The target is a CHCH domain-containing protein from Naegleria, with this sequence: MSPKPFDEEESSDLDTIIEGLGACAKQYWEMDKCLEAHNHSWSACQAFVLNLKKCYNELEQKGLRSVQNDRAIQAEIQRLKLAKKKKEMEKKVITEKNNE

The starting binder is an antibody Fv: VH: DVQLQESGPSLVKPSQTLSLTCSVTGDTDDFHPRSWIRKFPGNRLEYMGYVFLEGKRYYNPSLKSRISITRDTSKNQYYLDLNSVTTEDTATYYCANGDMPYWGQGTLVTVSA VL: DIVLTQSPATLSVTPGNSVSLSCRASQSVGTNLHWYQQKSHESPRLLIKAASTLASGIPSRFSGSGSGTDFTLSINSVETEDFGMYFCQQYSQFPSTFGGGTKLEIK

Here is the predicted structure of the unmutated complex.
């Protein structure tokens, strides 16, 4: 017998929590790119640290700061990287097809 | 007031992993690197690395893949693991908040057979 | 890595006199330099942040100056409590690095 799915109200609460996991991953990734490009100089990347802080402040207002963790952030960053690679692959295939 | 306290073994044998804990109290702002720094005999200081927020980590290349710094926000603690130690890793180890330079009291770790 | 060279290695002074300690960087660090005092068996104590800003609770006889590659810590009218080790730290580039220190001792 299959497990009973959550009711609509319970599913809505769970969906809100799931959407909050790794929500600031894009800002985290942009900060990482800046640090890599600037030999890990924190002073050169303060604009990105402030953007990340702003994102976390918004999460705190929604009660979602406490569910953030390294695994969720890194998983979302990997999803963003994969999506970018898929878009670049699709663009390359189109370019190669047009050159034929 | 921010206070940092190191804890862990004072004696480690060569080839083992040195593991230390930093407990942080009084800190309400997470947007600072959580660092480990060591002082060798002869007063030379080395910045070992840091963890930021949910686990972004940067390590001194001199330590290569031997170092790991991790964080447990539920305990307000962060950790140092240094693998494959030798007698040259004998030092006083400090945890520090690098951006607002609060330092722990330091803990001497001796690596000896 | 950015090398910080401190001089002199040891500085002997009679209390009441003034001294200056030097820190030179192998490349520009802007103003991203801290000064610390460390006495035996104690944690380092921040004296000067960002090259010239006096840290909270530090007596006004301490001051810092410089930018780029040349930095100076000055102590006017040295007191007996000021003896100990002094070192600089750059945080412009990772890894952050420290000078070798200057020992301030009684003459």

Heavy-chain residues carry the prefix H:, light-chain residues L:, and target residues none, so H40 is a target histidine. Numbering is sequential along each chain and follows no antibody scheme. All structures and outcomes here come from a structural model, so they are plausible predictions that no experiment has checked.

The site is largely helical, and the heavy chain covers most of it. H:P33, H:Y50 and H:F52 gather around W42, while H:F31 lies against L52, K53 and Y56, and H:L53 against Y28 and L52. H:Y58 and L:F94 meet H40 in a target loop, and salt bridges reach D32, R65 and D70. Each candidate is built on the baseline, the best design so far, and compared with it.

What happens with Y to M at position H:50, in CDR-H2? Predicted affinity decreases. The tyrosine rests against W42 and hydrogen bonds to it, whereas the methionine candidate cannot be placed reliably. Losing the ring and its hydroxyl is a plausible cause.

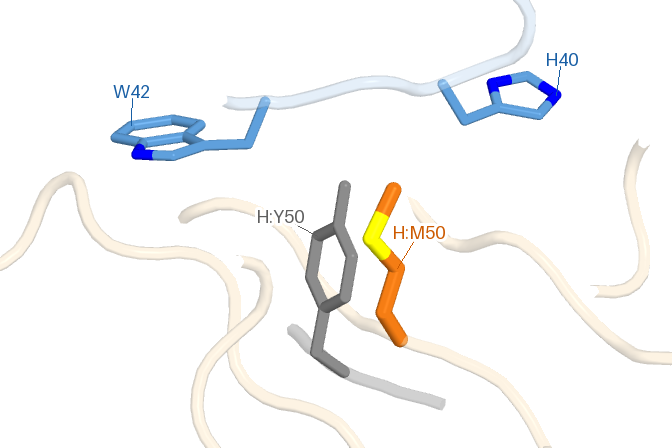
Y to M at position H:50 is shown with the old side chain gray, the new one orange, and target residues H40 and W42 blue. Only one of the repeated predictions is pictured each time, with dashes for its possible hydrogen bonds; the text goes by what most predictions agree on, which may be fewer bonds.

How does M to P at position H:100, in CDR-H3, fare? Predicted affinity increases, and this candidate becomes the baseline. Neither residue touches the target consistently, while H:E54 loses its salt bridge to R65 and H:K56 its packing against Y28. The contacts do not explain the gain, though proline may restrict the loop to a useful shape.

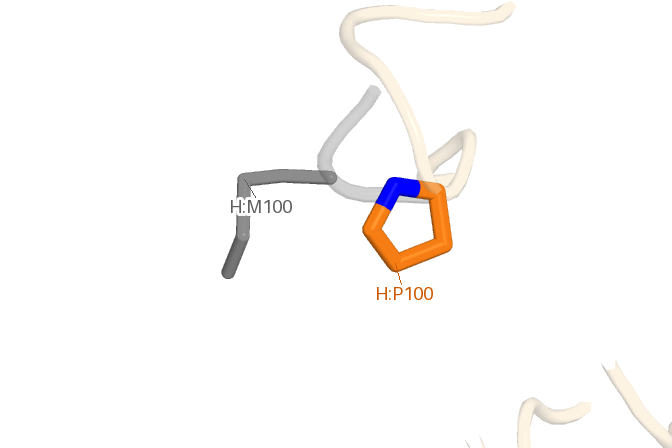
M to P at position H:100 is shown with the old binder laid onto the new pose and no target residue close enough to draw.

What does G to Y at position H:55, in CDR-H2, do? It decreases predicted affinity. The glycine only grazes Y28 and D70, and tyrosine adds packing against I73. However, H:E54 loses its hydrogen bond to Y56, and L:Q93 and L:F94 lose contacts with N39. Making room for the ring may disturb the wider fit.

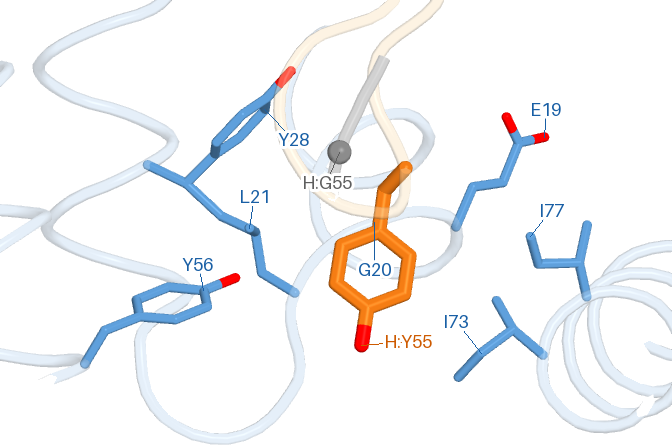
G to Y at position H:55 appears with target residues including Y28, Y56 and I73.

What if D to I at position H:30, P to F at H:33 and Y to V at H:50 come together? Predicted affinity decreases sharply, and the model finds no dependable pose. In the baseline, H:D30 pairs with R65, H:P33 and H:Y50 press against W42, and H:Y50 hydrogen bonds to H40 and W42. The new side chains cannot supply those polar interactions, but their separate effects are unknown.

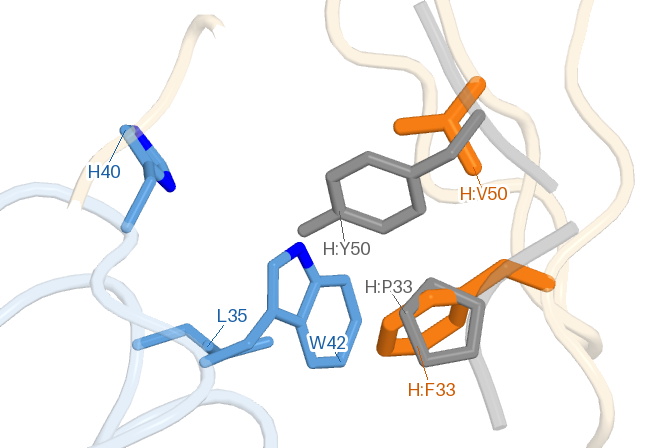
Y to V at position H:50 and P to F at H:33 are drawn with target L35, H40 and W42.

How about F to L at position H:31, Y to E at H:50 and L to K at H:53? There is a large decrease in predicted affinity, with the binder's placement uncertain. The original residues cover a mostly aromatic and aliphatic surface that includes Y28, W42, L52 and Y56. Burying new charges there would probably be costly, and shrinking H:F31 may add to the loss.

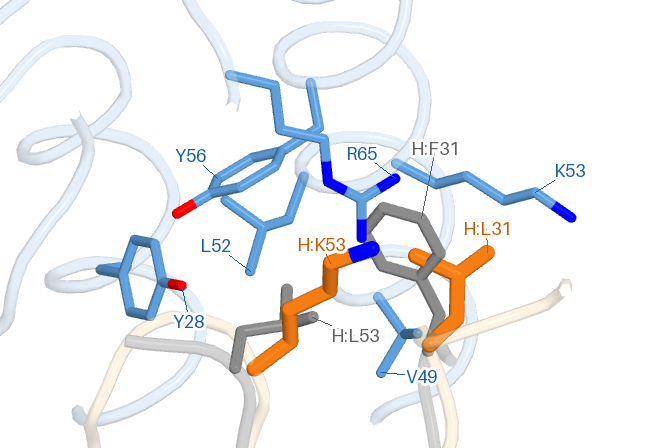
F to L at position H:31 and L to K at H:53 are laid onto the earlier pose, near target Y28, L52, K53 and Y56.

What follows from F to L at position H:31, P to F at H:33 and L to Y at H:53? Predicted affinity decreases steeply, and no trustworthy pose emerges. These positions normally cover W42 and the patch around L52 and Y56. Since no charge is added, the result suggests that shape matters here as well as hydrophobicity.

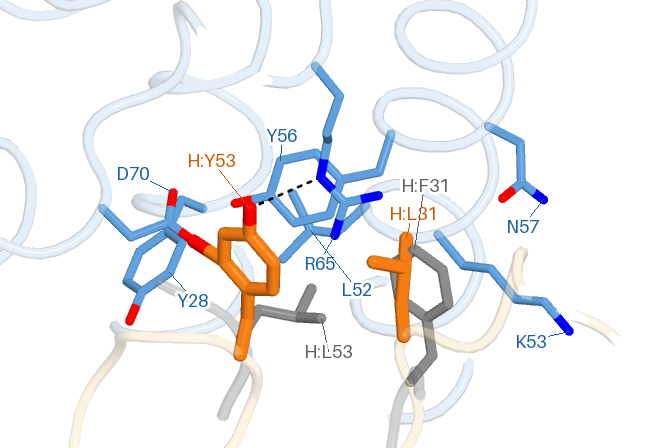
L to Y at position H:53 and F to L at H:31 appear with target residues including Y28, L52, K53 and Y56.

What is the effect of F to V at position H:52 alone? A large decrease in predicted affinity follows. This CDR-H2 phenylalanine nestles among M31, W42 and L52, and with valine the model cannot settle on a pose. The short, branched side chain probably cannot span the space that the ring fills.

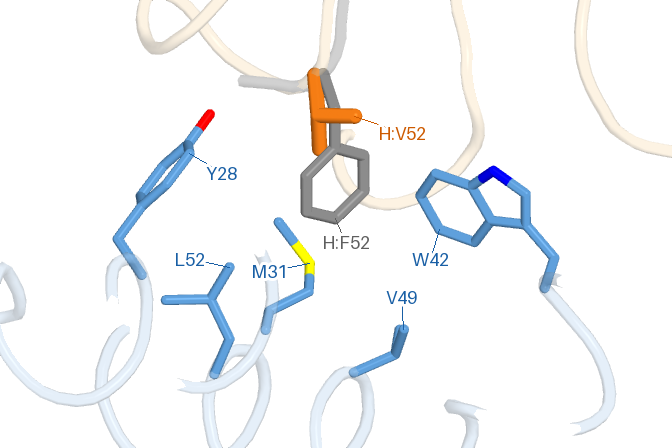
F to V at position H:52 is shown among target Y28, M31, W42, V49 and L52.

Where do F to M at position H:31 and F to W at L:94 lead? Predicted affinity decreases. Methionine keeps the packing against L52, K53 and Y56 but loses R65. In CDR-L3, tryptophan preserves the H40 contact and the backbone hydrogen bond with N39. Elsewhere, H:F52 leaves M31, L:Q93 stops packing against N39, and H:E54 loses its hydrogen bond to Y56, so the cost may be spread across the interface.

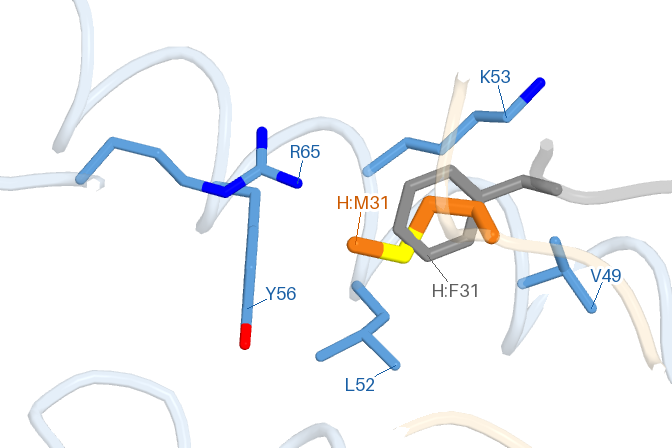
F to M at position H:31 is drawn with target V49, L52, K53, Y56 and R65.

What comes of F to S at position H:52 with F to L at L:94? Predicted affinity decreases greatly, and the complex cannot be modelled with confidence. One ring is removed from beside M31, W42 and L52, and another from beside H40. Given the valine result, the small polar serine is a likely contributor, though it is not tested alone.

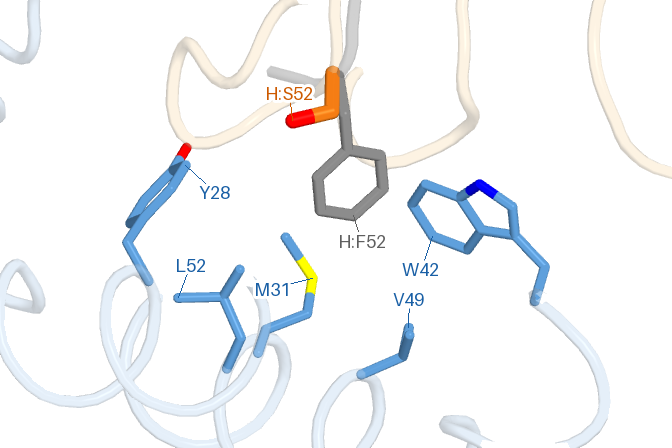
F to S at position H:52 is laid onto the earlier pose, near target M31, W42 and L52.

And F to T at position H:52 with N to F at L:32? Predicted affinity is essentially unchanged, so the baseline stays. Threonine has no lasting target contact, but the new CDR-L1 phenylalanine lies against H38 and A44, where asparagine only brushed S43. The pose shifts, bringing H:F31 onto V49 and H:D99 onto S43, while H:D30 loses its salt bridge and H:Y50 redirects its hydrogen bonding to the backbone of H40. The new contacts may offset the missing ring.

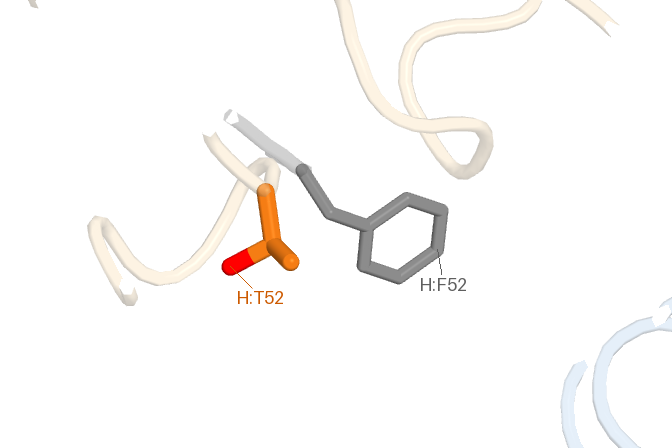
F to T at position H:52 is shown with the old binder laid onto the new pose and no target residue within drawing range.

How does the binder respond to E to R at position H:54 and Q to F at L:93? Its predicted affinity decreases. Glutamate hydrogen bonds to Y28 and Y56, whereas arginine meets I18, E19 and I73 in a shifted pose that takes H:L53 off Y28. L:F93 only skims N39, against which the glutamine packed. The charge reversal may displace CDR-H2, but either replacement could contribute.

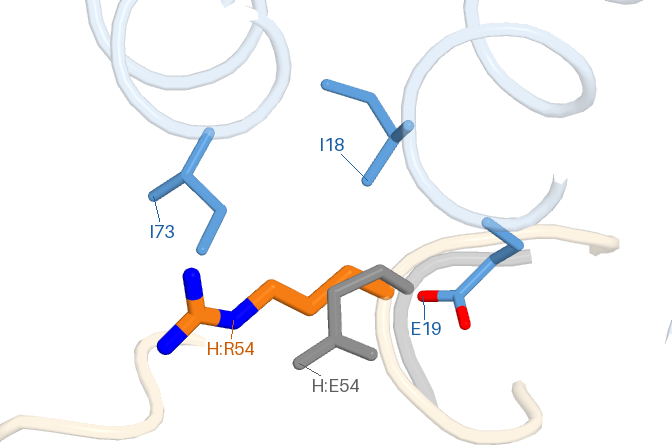
E to R at position H:54 appears with target I18, E19 and I73, the old binder laid onto the new pose.

What about G to K at position H:55? Predicted affinity decreases. Glycine lightly touches Y28 and D70, and lysine manages only a glancing contact with Y28, although H:K56 regains its packing there. The contacts offer no clear explanation, beyond the added charge finding no steady partner.

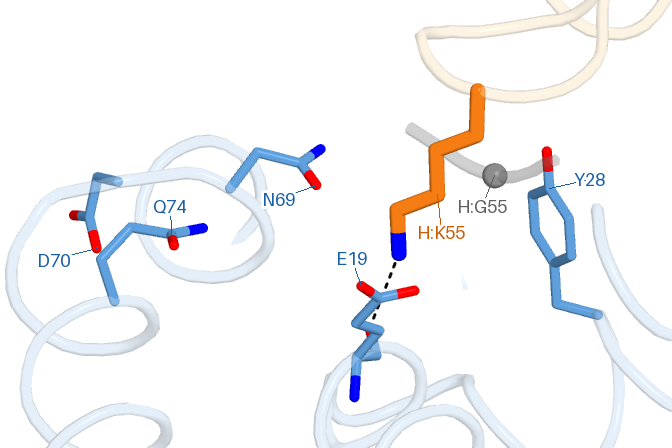
G to K at position H:55 is drawn with target E19, Y28, N69, D70 and Q74.

How do D to S at position H:29, F to L at H:31 and F to M at H:52 fare together? Predicted affinity decreases by a wide margin, and the pose is left in doubt. Serine cannot keep the aspartate's salt bridge to K53, and the binder gives up the two rings that meet L52. Leucine and methionine are hydrophobic but may lack the right shape, though no single cause can be separated out.

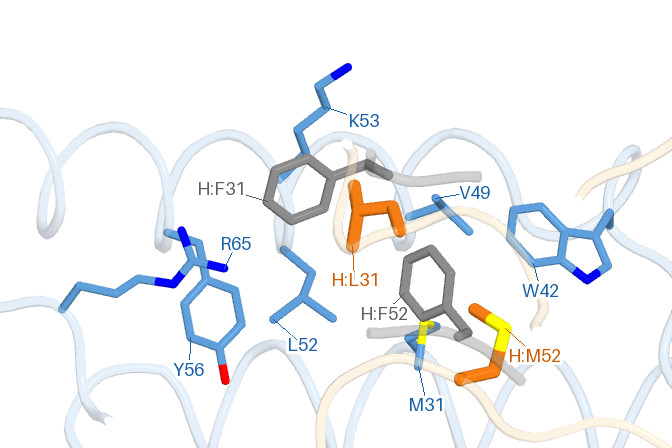
F to L at position H:31 and F to M at H:52 are drawn with target M31, W42, L52, K53 and Y56.

What results from K to Y at position H:56 and F to Y at L:94? Predicted affinity increases, and both replacements enter the baseline. Where lysine packed only against D32, H:Y56 lies across Y28, D32, L35 and H40, a surface that plausibly suits a broad ring. L:Y94 keeps the N39 backbone hydrogen bond and H40 packing, and adds W42. Meanwhile H:E54 trades its hydrogen bond to target Y56 for a salt bridge with R71 and a backbone hydrogen bond to Q74, and H:F52 loses L52. Wider coverage probably helps, but the credit belongs to the pair.

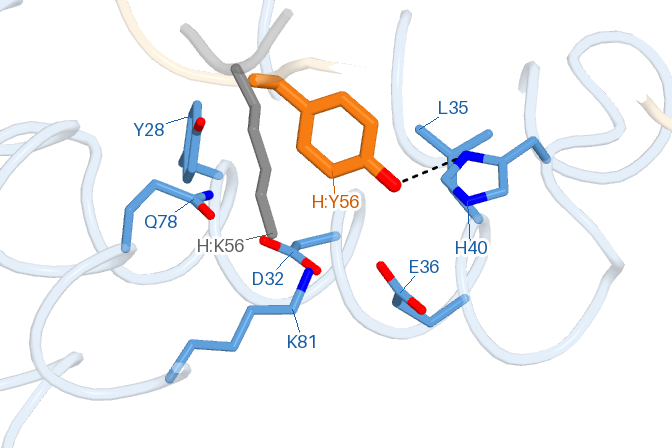
K to Y at position H:56 is shown with target residues including Y28, D32, L35 and H40.

What happens with F to I at position H:31 and Y to F at H:58? A large decrease in predicted affinity results. Isoleucine keeps K53 but loses L52 and Y56, while H:F58 meets H40 as the tyrosine does. H:Y50 also loses its hydrogen bond to W42, and H:E54 its packing against Q74. The contacts point toward H:31, although neither replacement is isolated.

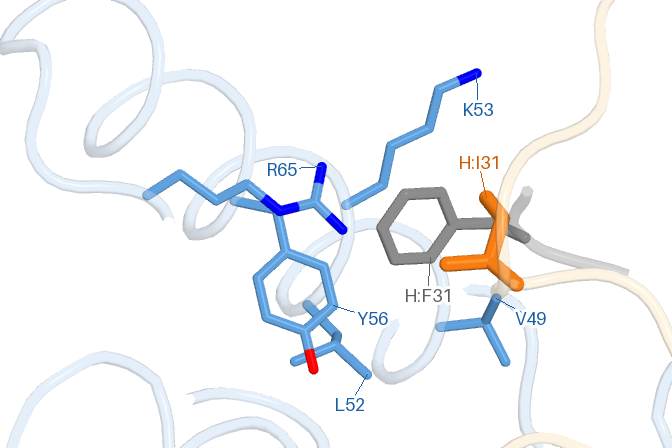
F to I at position H:31 appears with target V49, L52, K53, Y56 and R65.

Where do P to K at position H:33, Y to L at H:58 and D to E at H:99 take the design? Predicted affinity decreases. Locally little changes: H:33 still lies against W42, H:58 against H40, and H:99 just brushes W42. H:Y56 gains M31 and Q74, but H:Y50 loses its hydrogen bonds to H40 and W42, and H:E54 its backbone bond to Q74. The long, charged lysine may unsettle the arrangement around W42.

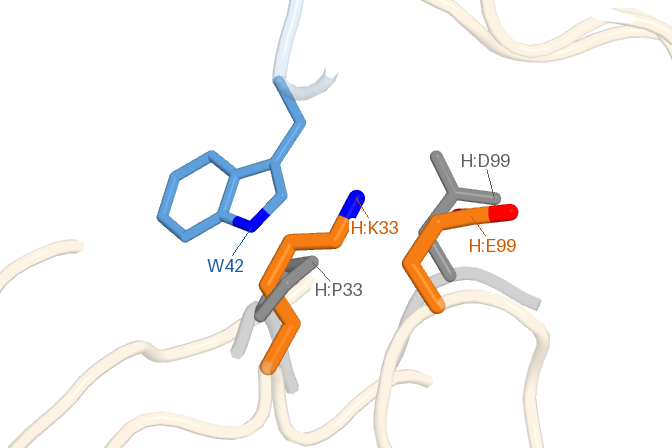
P to K at position H:33 and D to E at H:99 are drawn with target W42.

What about G to S at position H:55, R to T at H:57 and Y to L at H:58? Predicted affinity increases, and all three join the baseline. Glycine only grazes Q74, whereas serine makes a backbone hydrogen bond to it. Neither residue at H:57 holds a steady contact, and leucine keeps the H40 packing. H:Y56 gains M31 and a hydrogen bond to D32, although it leaves H40, to which H:Y50 also stops hydrogen bonding. Together the replacements may seat CDR-H2 more comfortably.

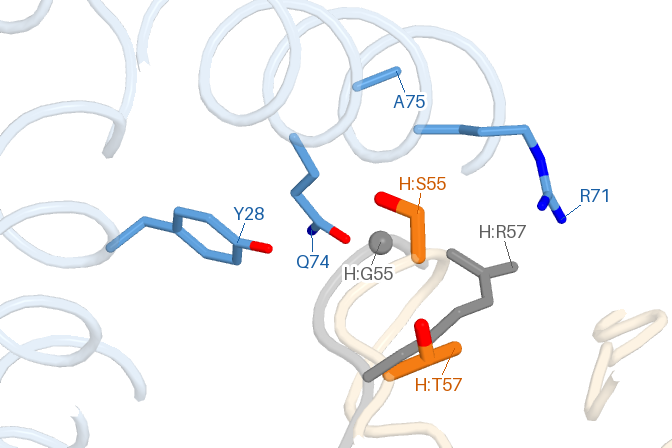
G to S at position H:55 and R to T at H:57 are shown with target Y28, R71, Q74 and A75.

What comes of D to W at position H:29, Q to H at L:93 and Y to T at L:94? They decrease predicted affinity. Tryptophan gives up the K53 salt bridge and finds no lasting partner. Histidine packs against N39, which glutamine only skims, and threonine exchanges H40 packing for a hydrogen bond to the N39 backbone. The gains at N39 apparently do not repay the losses.

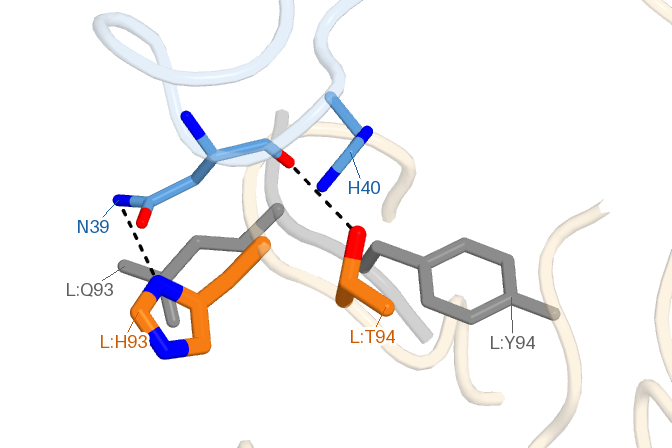
Y to T at position L:94 and Q to H at L:93 appear with target N39 and H40.

The best design overall carries H:S55, H:Y56, H:T57, H:L58, H:P100 and L:Y94. Its predicted affinity is far above that of the starting binder, and its interface is modelled with confidence. Its sequence is: VH: DVQLQESGPSLVKPSQTLSLTCSVTGDTDDFHPRSWIRKFPGNRLEYMGYVFLESYTLYNPSLKSRISITRDTSKNQYYLDLNSVTTEDTATYYCANGDPPYWGQGTLVTVSA VL: DIVLTQSPATLSVTPGNSVSLSCRASQSVGTNLHWYQQKSHESPRLLIKAASTLASGIPSRFSGSGSGTDFTLSINSVETEDFGMYFCQQYSQYPSTFGGGTKLEIK

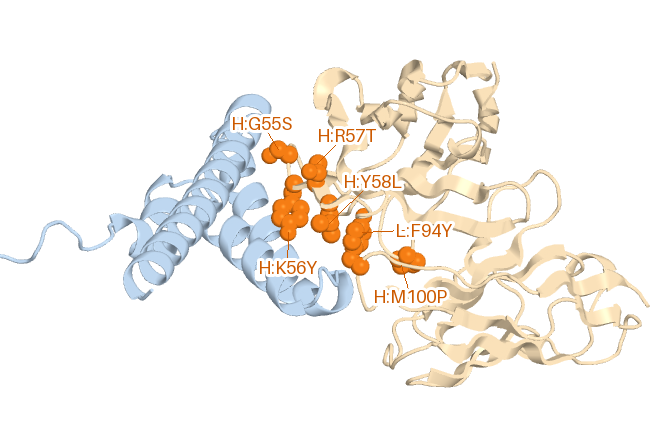
The whole final complex is shown with the target pale blue, the binder pale orange, and the side chains that differ from the start as orange spheres.

Against this target, the predictions favor an aromatic core: phenylalanine at H:31 against L52, K53 and Y56, phenylalanine at H:52 against M31 and W42, and tyrosine at H:50 with a compact proline at H:33 beside W42. They also favor designs with tyrosine at H:56 spanning Y28, M31, D32 and L35, leucine at H:53 against Y28, and tyrosine at L:94 against H40, where leucine suffices at H:58. Around this core, the preferred designs have acidic residues at H:29 and H:54, pairing with K53 and R71, and a small residue at H:55 near Q74. Proline at H:100 helps without any steady target contact.

The predictions argue against bulky side chains at H:55, and against combinations that put new charges into the core or remove either of those acidic partners. Above all, they discourage replacing the rings at H:31, H:50 and H:52, even with other hydrophobic side chains. The only such candidate to hold its predicted affinity adds a ring elsewhere and shifts its pose.